# Fitting a minibinder to a helix of a UPF0033 protein

An exposed helix that mixes nonpolar and charged side chains poses a chemical problem: a binder must shield the nonpolar groups from water while leaving the charges solvated or paired. The target here, a bacterial UPF0033 domain-containing protein, presented such a surface to an 82-residue helical minibinder.

Target sequence: MMSGAPEQTVESLDLKGEVCPYTFVKTKLALEELQSGQVLRVIVDNPGSAANVPRSLHSEGHVVVDVTQLNDTDWAITVKKA

Starting binder sequence: SNAQQEAIALFRRMIAEMERLLRENPSLREHERDARKGIAFVREIVRKMEGEEFSPSLIAAIENLLRDQLEKLRRAKAAAQQ

Structure prediction before any mutation:
Amino acid sequence: MMSGAPEQTVESLDLKGEVCPYTFVKTKLALEELQSGQVLRVIVDNPGSAANVPRSLHSEGHVVVDVTQLNDTDWAITVKKA
Amino acid sequence: SNAQQEAIALFRRMIAEMERLLRENPSLREHERDARKGIAFVREIVRKMEGEEFSPSLIAAIENLLRDQLEKLRRAKAAAQQ
């Protein structure tokens, strides 16, 4: 385990059952609670959110670290707050 | 801030318009559950905005949520008049 990097807290936000634009707004609300450099992991269960949420976060200057499809219906979006 | 107070006033007006559309158009009954979800969500956000500053990007996202909800109700009303 490397010192420094592993100490960064990853917050989780489960948005299964939510659709756009609620997934987008709720992700932004969660990011407001974080400090620059902190990481948020967001779970969504629809392709619209999986495409639109990362795009919107990127357009606002956040770093979208990863978008991974977890199964047939779910995606995990990992974003670092600018 | 002045901009945030203007946003609060706008959000209240948009919610009132949604409530008016639902009240005056029984044909919108199938849309009522989703519309009231949006109303309740934004009412709670407005309450928080009275006590703390929100970022402009978050305010814009909330406004877009309401515009989308209003457009959905207006389109459903127009379709019901066919």
């Amino acid at each position: 385990m490397m010192s420094g990097a592993p100490e960064q807290t990853v917050e989780s936000l489960d948005l299964k059952g939510e659709v756009c634009p609620y997934t987008f707004v709720k992700t932004k609300l969660a990011l407001e609670e974080l400090q620059s450099g902190q990481v948020l992991r967001v779970i969504v269960d629809n392709p619209g959110s999986a495409a639109n949420v990362p795009r919107s976060l990127h357009s606002e200057g956040h770093v979208v670290v990863d978008v991974t499809q977890l199964n047939d219906t779910d995606w995990a979006i990992t974003v670092k707050k600018a | 801030s002045n901009a945030q107070q203007e946003a609060i006033a706008l959000f209240r007006r948009m919610i009132a318009e949604m409530e008016r559309l639902l009240r005056e158009n029984p044909s919108l009954r199938e849309h009522e559950r989703d519309a009231r979800k949006g109303i309740a969500f934004v009412r709670e956000i407005v309450r928080k905005m009275e006590g703390e500053e929100f970022s402009p990007s978050l305010i814009a996202a909330i406004e877009n949520l309401l515009r989308d909800q209003l457009e959905k109700l207006r389109r459903a009303k127009a379709a019901a008049q066919q």

All structures and outcomes below were predicted computationally, and none was tested by experiment.

In the starting model, binder helices 2 and 3 lay against the target stretch from Glu18 to Glu32. Each step edited the parent sequence, meaning the best design up to that point, and was compared with it.

## Step 1: G38L/F41L

Predicted binding after G38L/F41L was far worse than that of the parent sequence. In binder helix 2, Gly38 had made a backbone hydrogen bond to target Tyr22, while Phe41 had spanned target Tyr22, Val25, Lys26 and Leu29. The variant could not be placed reliably. Crowding at position 38 and loss of the broad aromatic ring were both plausible causes.

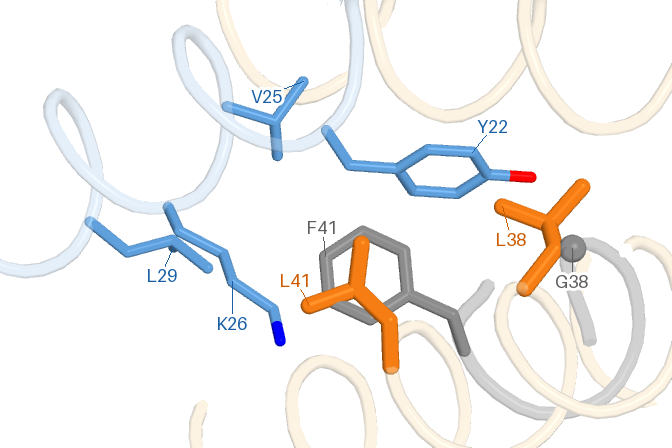
Binder edits G38L/F41L, with old side chains in gray, new ones in orange, and target Tyr22, Val25, Lys26 and Leu29 in blue. Each close-up shows one of several predicted models, with close polar atoms joined by dashes; some don't hold up in repeat predictions, and the text doesn't count them.

## Step 2: L58E/L65Y

Versus the parent sequence, L58E/L65Y was predicted to bind far worse. On binder helix 3, Leu58 had rested against target Lys28, Leu29 and Glu32, and Leu65 against target Pro21, Tyr22 and Val25. No dependable complex emerged. A carboxylate near target Glu32 may have been repelled, or the tyrosine may have been too large.

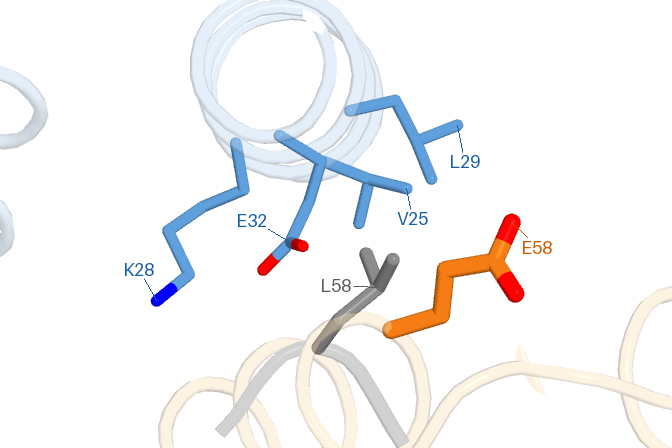
Binder edit L58E with target Val25, Lys28, Leu29 and Glu32.

## Step 3: K48R/D68Q

The prediction for K48R/D68Q was a gain in affinity. Neither original residue had held a steady contact with the target. Now Arg48 on binder helix 2 formed a salt bridge with target Glu33, and Gln68 on helix 3 grazed target Pro21. Arginine's long reach may have helped, as may removing an acid near proline. Both edits were carried forward.

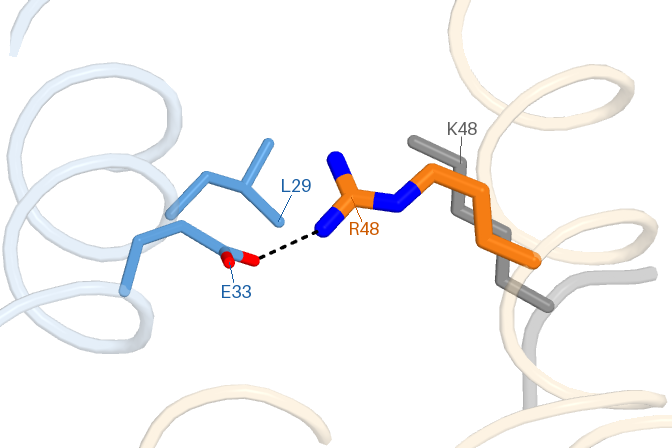
Binder edit K48R with target Leu29 and Glu33.

## Step 4: K37E

Computed affinity after K37E was essentially unchanged. Lys37 on binder helix 2 had formed a salt bridge with target Glu18, whereas the glutamate found no lasting partner. That ion pair apparently contributed little, as is common where water competes for both charges. The edit was not kept.

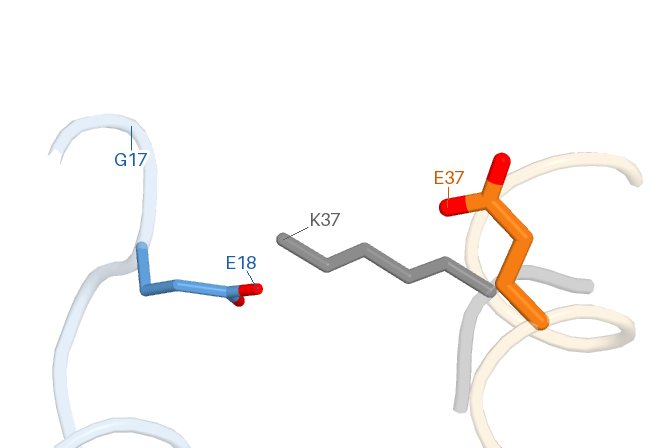
Binder edit K37E with target Gly17 and Glu18.

## Step 5: I45L

The I45L variant was predicted to bind more strongly than the parent sequence. Position 45 on binder helix 2 leaned on target Leu29 before and after, so the contacts alone did not explain the gain. Leucine branches farther from the backbone and favors helices more than isoleucine does, and either property could have helped. The edit was carried forward.

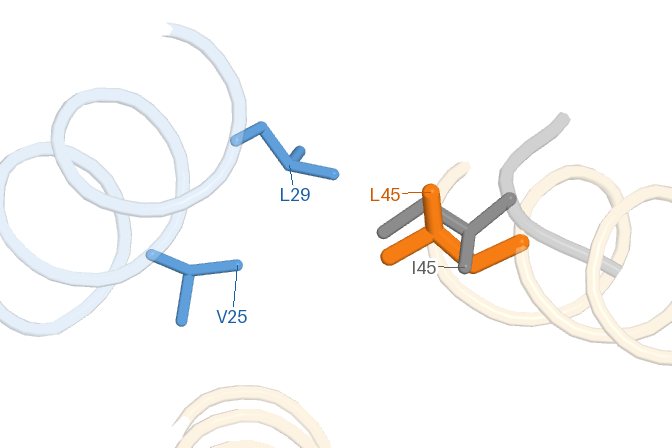
Binder edit I45L with target Val25 and Leu29.

## Step 6: R48I/S55N

Modelled binding after R48I/S55N was far worse than that of the parent sequence. Binder Arg48 had paired with target Glu33, and Ser55, in the binder loop between helices 2 and 3, had hydrogen-bonded to target Glu32. The variant had no trustworthy binding geometry. Isoleucine cannot form a salt bridge, and asparagine places its polar group differently from serine, so either edit could have been responsible.

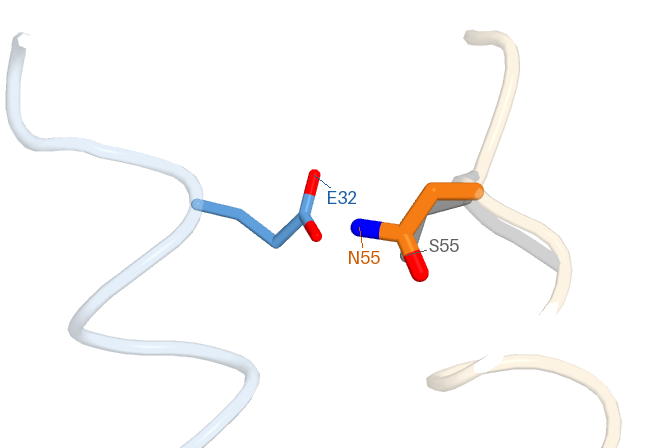
Binder edit S55N near target Glu32, with the variant laid onto the parent's pose.

## Step 7: A61E

Against the parent sequence, A61E was expected to bind far more weakly. Ala61 on binder helix 3 had sat against target Phe24. Glutamate kept that contact and added packing and a salt bridge with target Lys28, while binder Glu52 no longer lay near the like charge of target Glu33. These seemingly favorable changes did not explain the loss. Perhaps fitting a larger, charged group into this space cost more than the ion pair repaid.

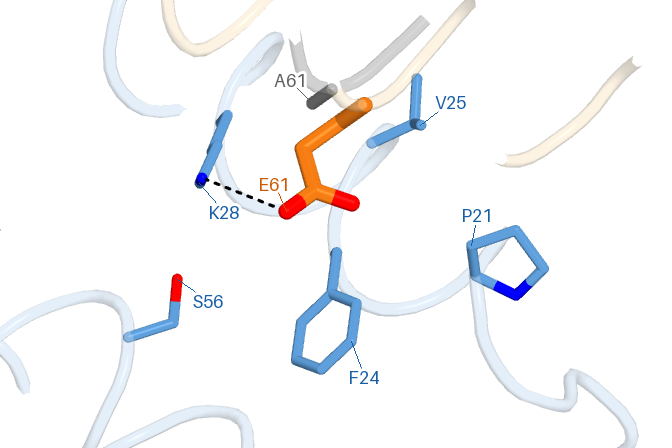
Binder edit A61E with target Pro21, Phe24, Val25 and Lys28.

## Step 8: F41R

For F41R, the prediction was a large loss of affinity. Binder Phe41 had covered target Tyr22, Val25, Lys26 and Leu29, and with arginine the binder found no convincing position. A flexible cation was probably a poor substitute on this largely nonpolar patch, especially beside target Lys26.

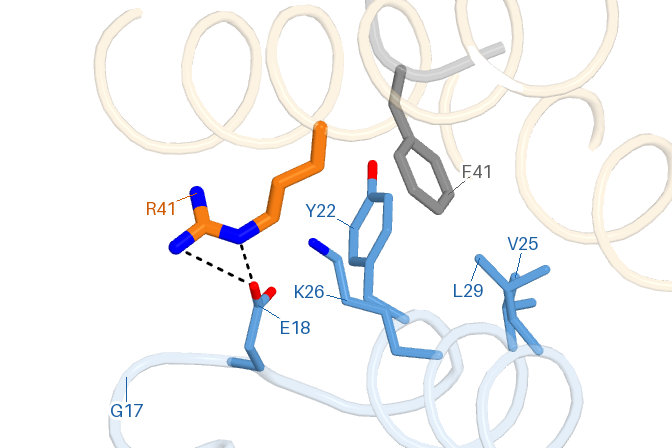
Binder edit F41R with target Tyr22, Val25, Lys26 and Leu29.

## Step 9: K37R/F41L

Predicted affinity after K37R/F41L was sharply reduced. Binder Arg37 preserved the lysine's salt bridge to target Glu18 and its contact with target Tyr22. Binder Leu41, however, reached only target Tyr22, giving up Val25, Lys26 and Leu29. The reduced coverage was a likely cause, although the edits were not separated.

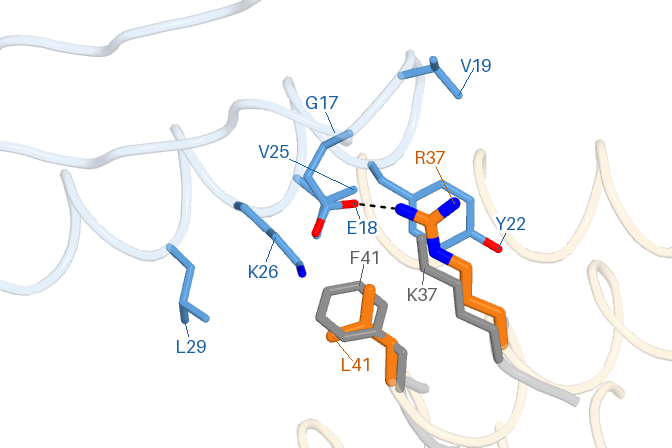
Binder edits K37R/F41L with target Glu18, Tyr22, Val25, Lys26 and Leu29.

## Step 10: K37Y/F41V

The K37Y/F41V variant had weaker computed binding than the parent sequence. Binder Val41 retained only target Tyr22 among the phenylalanine's partners. Binder Tyr37 exchanged the salt bridge for hydrogen bonds to target Glu18 and Lys26, and lay against Glu18 and Tyr22. Elsewhere, binder Arg48 met target Leu29, and binder Gln69 hydrogen-bonded to target Tyr22. These additions may have partly offset the missing ring.

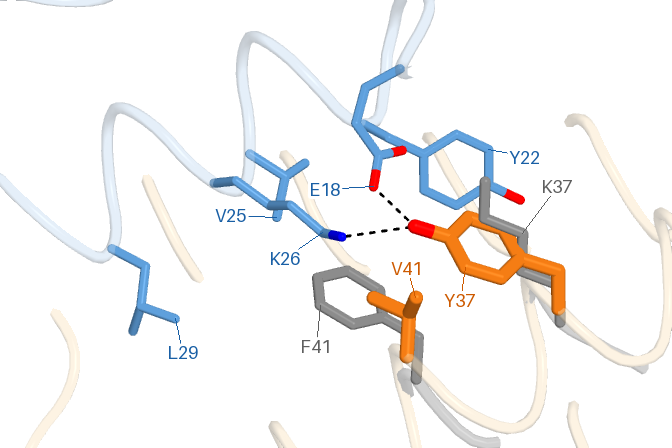
Binder edits K37Y/F41V with target Glu18, Tyr22, Val25, Lys26 and Leu29.

## Step 11: G51H/Q69E

Predicted binding after G51H/Q69E was better than that of the parent sequence. On binder helix 3, Gln69 had only brushed target Tyr22, whereas Glu69 lay against it and formed a hydrogen bond. A carboxylate is a good acceptor for a tyrosine hydroxyl, which may explain the gain. Position 51 on binder helix 2 made no steady target contact either way, though an indirect effect remained possible. Both edits were carried forward, despite the loss of binder Lys37's salt bridge to target Glu18 and binder Gly38's backbone bond to target Tyr22.

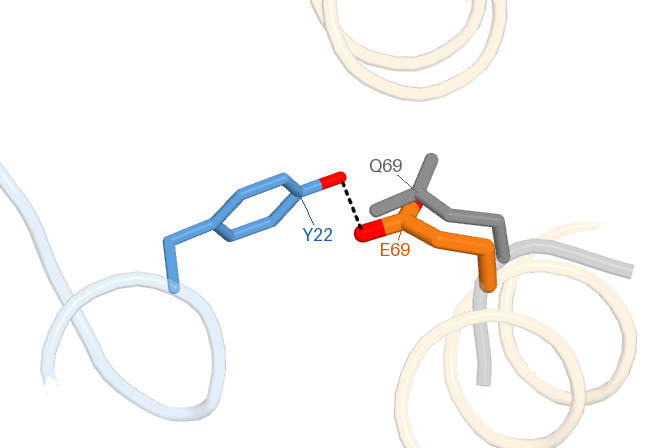
Binder edit Q69E with target Tyr22.

## Step 12: G38A/A61V

Versus the parent sequence, G38A/A61V was modelled as binding far worse. Binder Gly38 had by now only skimmed target Tyr22, and alanine restored the backbone hydrogen bond. Binder Val61 touched target Val25 in addition to Phe24. Yet binder Leu65 lost target Val25, and binder Glu69 lost its hold on target Tyr22. Even modest added bulk seemed to displace neighboring contacts.

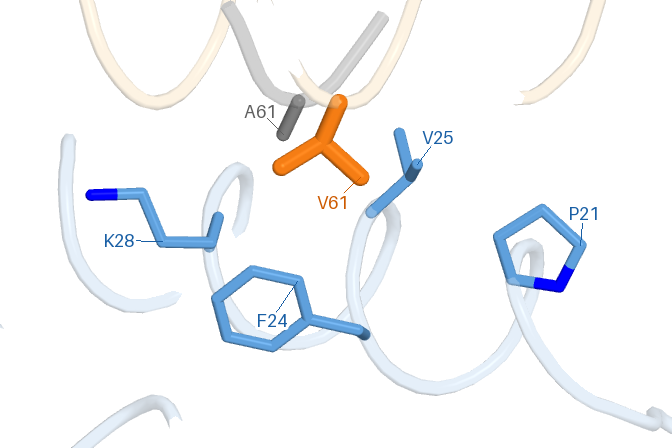
Binder edit A61V with target Pro21, Phe24, Val25 and Lys28.

## Step 13: G38M/S55N

The expected result of G38M/S55N was a large drop in affinity. Binder Met38 made fuller contact with target Tyr22 than glycine had, but binder Asn55 failed to keep serine's hydrogen bond to target Glu32. On binder helix 3, Leu65 left target Val25, Gln68 left target Pro21, and Glu69 lost its hydrogen bond to target Tyr22. Together the edits may have shifted how the binder sat.

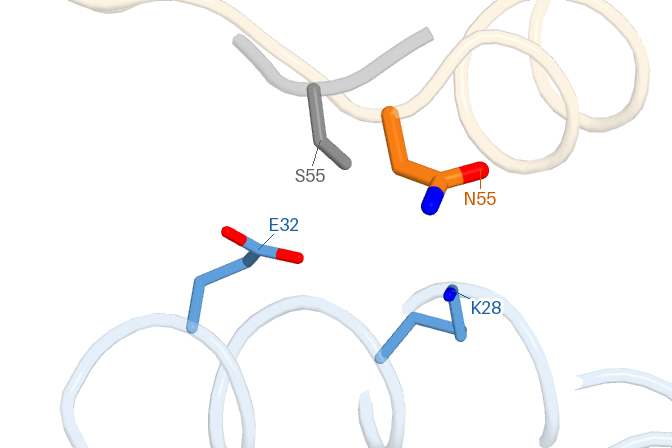
Binder edit S55N with target Lys28 and Glu32.

## Step 14: F41D/R48Y

Computed affinity after F41D/R48Y was greatly reduced. In this parent, binder Arg48 had only lightly touched target Leu29 and Glu33, while binder Phe41 still covered the patch around target Val25. The variant's placement was too uncertain to read. A short, charged aspartate on that patch was the likelier problem, but the tyrosine could have contributed.

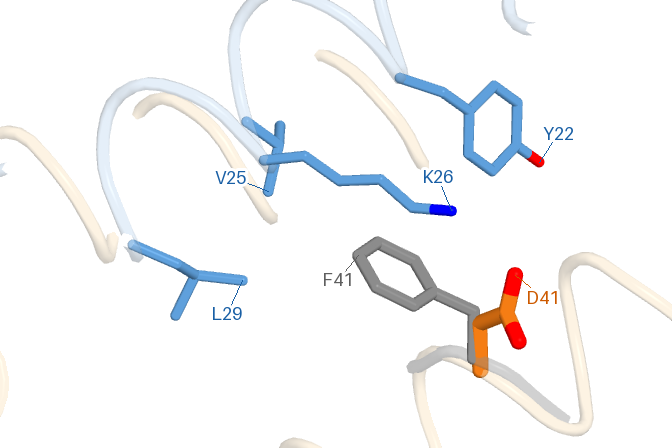
Binder edit F41D, laid onto the parent's pose, with target Tyr22, Val25, Lys26 and Leu29.

## Step 15: F41L/L45A

The F41L/L45A variant was predicted to bind far more weakly than the parent sequence. This time binder Leu41 reached all of the phenylalanine's partners, but binder Ala45 scarcely met target Leu29. Hydrogen bonds from binder Ser55 to target Glu32 and from binder Ser57 to target Lys28 disappeared, although binder Arg48 gained contact with target Glu33. Shrinking neighboring nonpolar side chains probably left the interface underfilled.

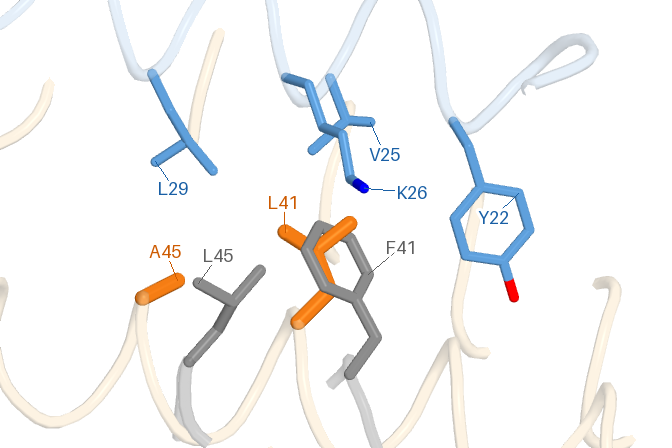
Binder edits F41L/L45A with target Tyr22, Val25, Lys26 and Leu29.

## Step 16: L65S

Modelled binding after L65S was worse than that of the parent sequence. Binder Ser65 still touched target Pro21 and Tyr22 and hydrogen-bonded to the Pro21 backbone, but lacked leucine's contact with Val25. Binder Glu69 gained contact with target Pro21 and lost its hydrogen bond to target Tyr22. The new polar bond apparently did not make up for these losses.

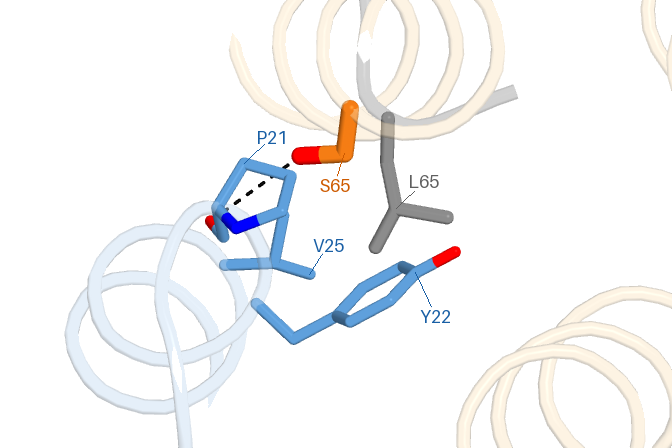
Binder edit L65S with target Pro21, Tyr22 and Val25.

## Step 17: G38M/L65V

Compared with the parent sequence, G38M/L65V was predicted to bind worse. Binder Met38 settled against target Tyr22 with a backbone hydrogen bond, while binder Val65 kept target Pro21 and Val25 but lost Tyr22. Binder Lys37 gained contact with target Tyr22, and binder Ser55 gained a backbone bond to target Glu32. However, binder Gln68 and Glu69 let go of target Pro21 and Tyr22, respectively. Contacts added on helix 2 seemed to come at the expense of helix 3.

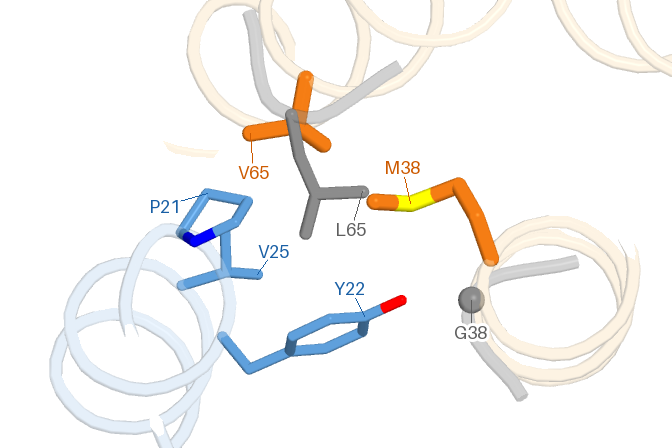
Binder edits G38M/L65V with target Pro21, Tyr22 and Val25.

## Step 18: S57A/A61Y

The prediction for S57A/A61Y was a large loss of affinity. On binder helix 3, Ser57 had hydrogen-bonded to target Lys28, and Ala61 had fitted against target Phe24. No reliable arrangement was found for the variant. An oversized tyrosine would be consistent with the other results at position 61, though losing the serine hydroxyl may also have mattered.

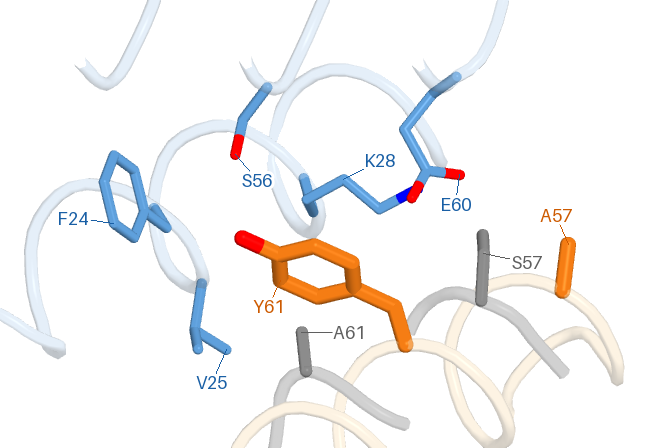
Binder edits S57A/A61Y with target Phe24, Val25, Lys28, Ser56 and Glu60.

## The best design

The best design came from step 11 and carried I45L/K48R/G51H/D68Q/Q69E. Its predicted binding was far better than that of the start, and its interface was modelled with confidence.

Final binder sequence: SNAQQEAIALFRRMIAEMERLLRENPSLREHERDARKGIAFVRELVRRMEHEEFSPSLIAAIENLLRQELEKLRRAKAAAQQ

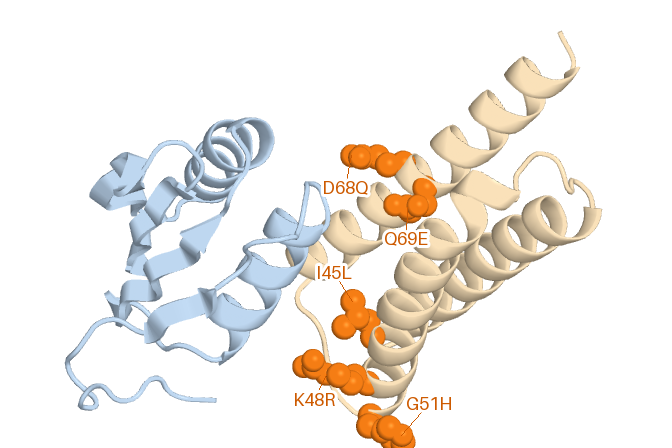
The whole final complex, with the target in pale blue, the binder in pale orange, and side chains that differ from the start as orange spheres.

## What this target wants from a binder

The predictions favored a well-filled nonpolar center. The aromatic ring of binder Phe41 covered target Tyr22, Val25, Lys26 and Leu29, and every variant that replaced it fared worse. Binder Leu45, Phe54 and Leu58 gathered around target Leu29, with leucine preferred to isoleucine at position 45. Binder Leu65 spanned target Pro21, Tyr22 and Val25.

Around that center, the favored design had polar partners: binder Ser55 for target Glu32, Ser57 for target Lys28, and Glu69 for target Tyr22, with Gln68 against target Pro21. Binder Arg48, His51, Gln68 and Glu69 arrived in paired edits, so their individual worth remained uncertain. Binder position 37 tolerated a charge reversal.

The predictions also favored keeping binder Gly38 and Ala61 small, although Gly38 was never edited alone. They argued against placing charge at binder positions 41 and 61, and perhaps 58, and against shortening the central nonpolar side chains. An extra salt bridge or hydrogen bond did not ensure better predicted binding, which appeared to depend on both binder helices staying seated against the target.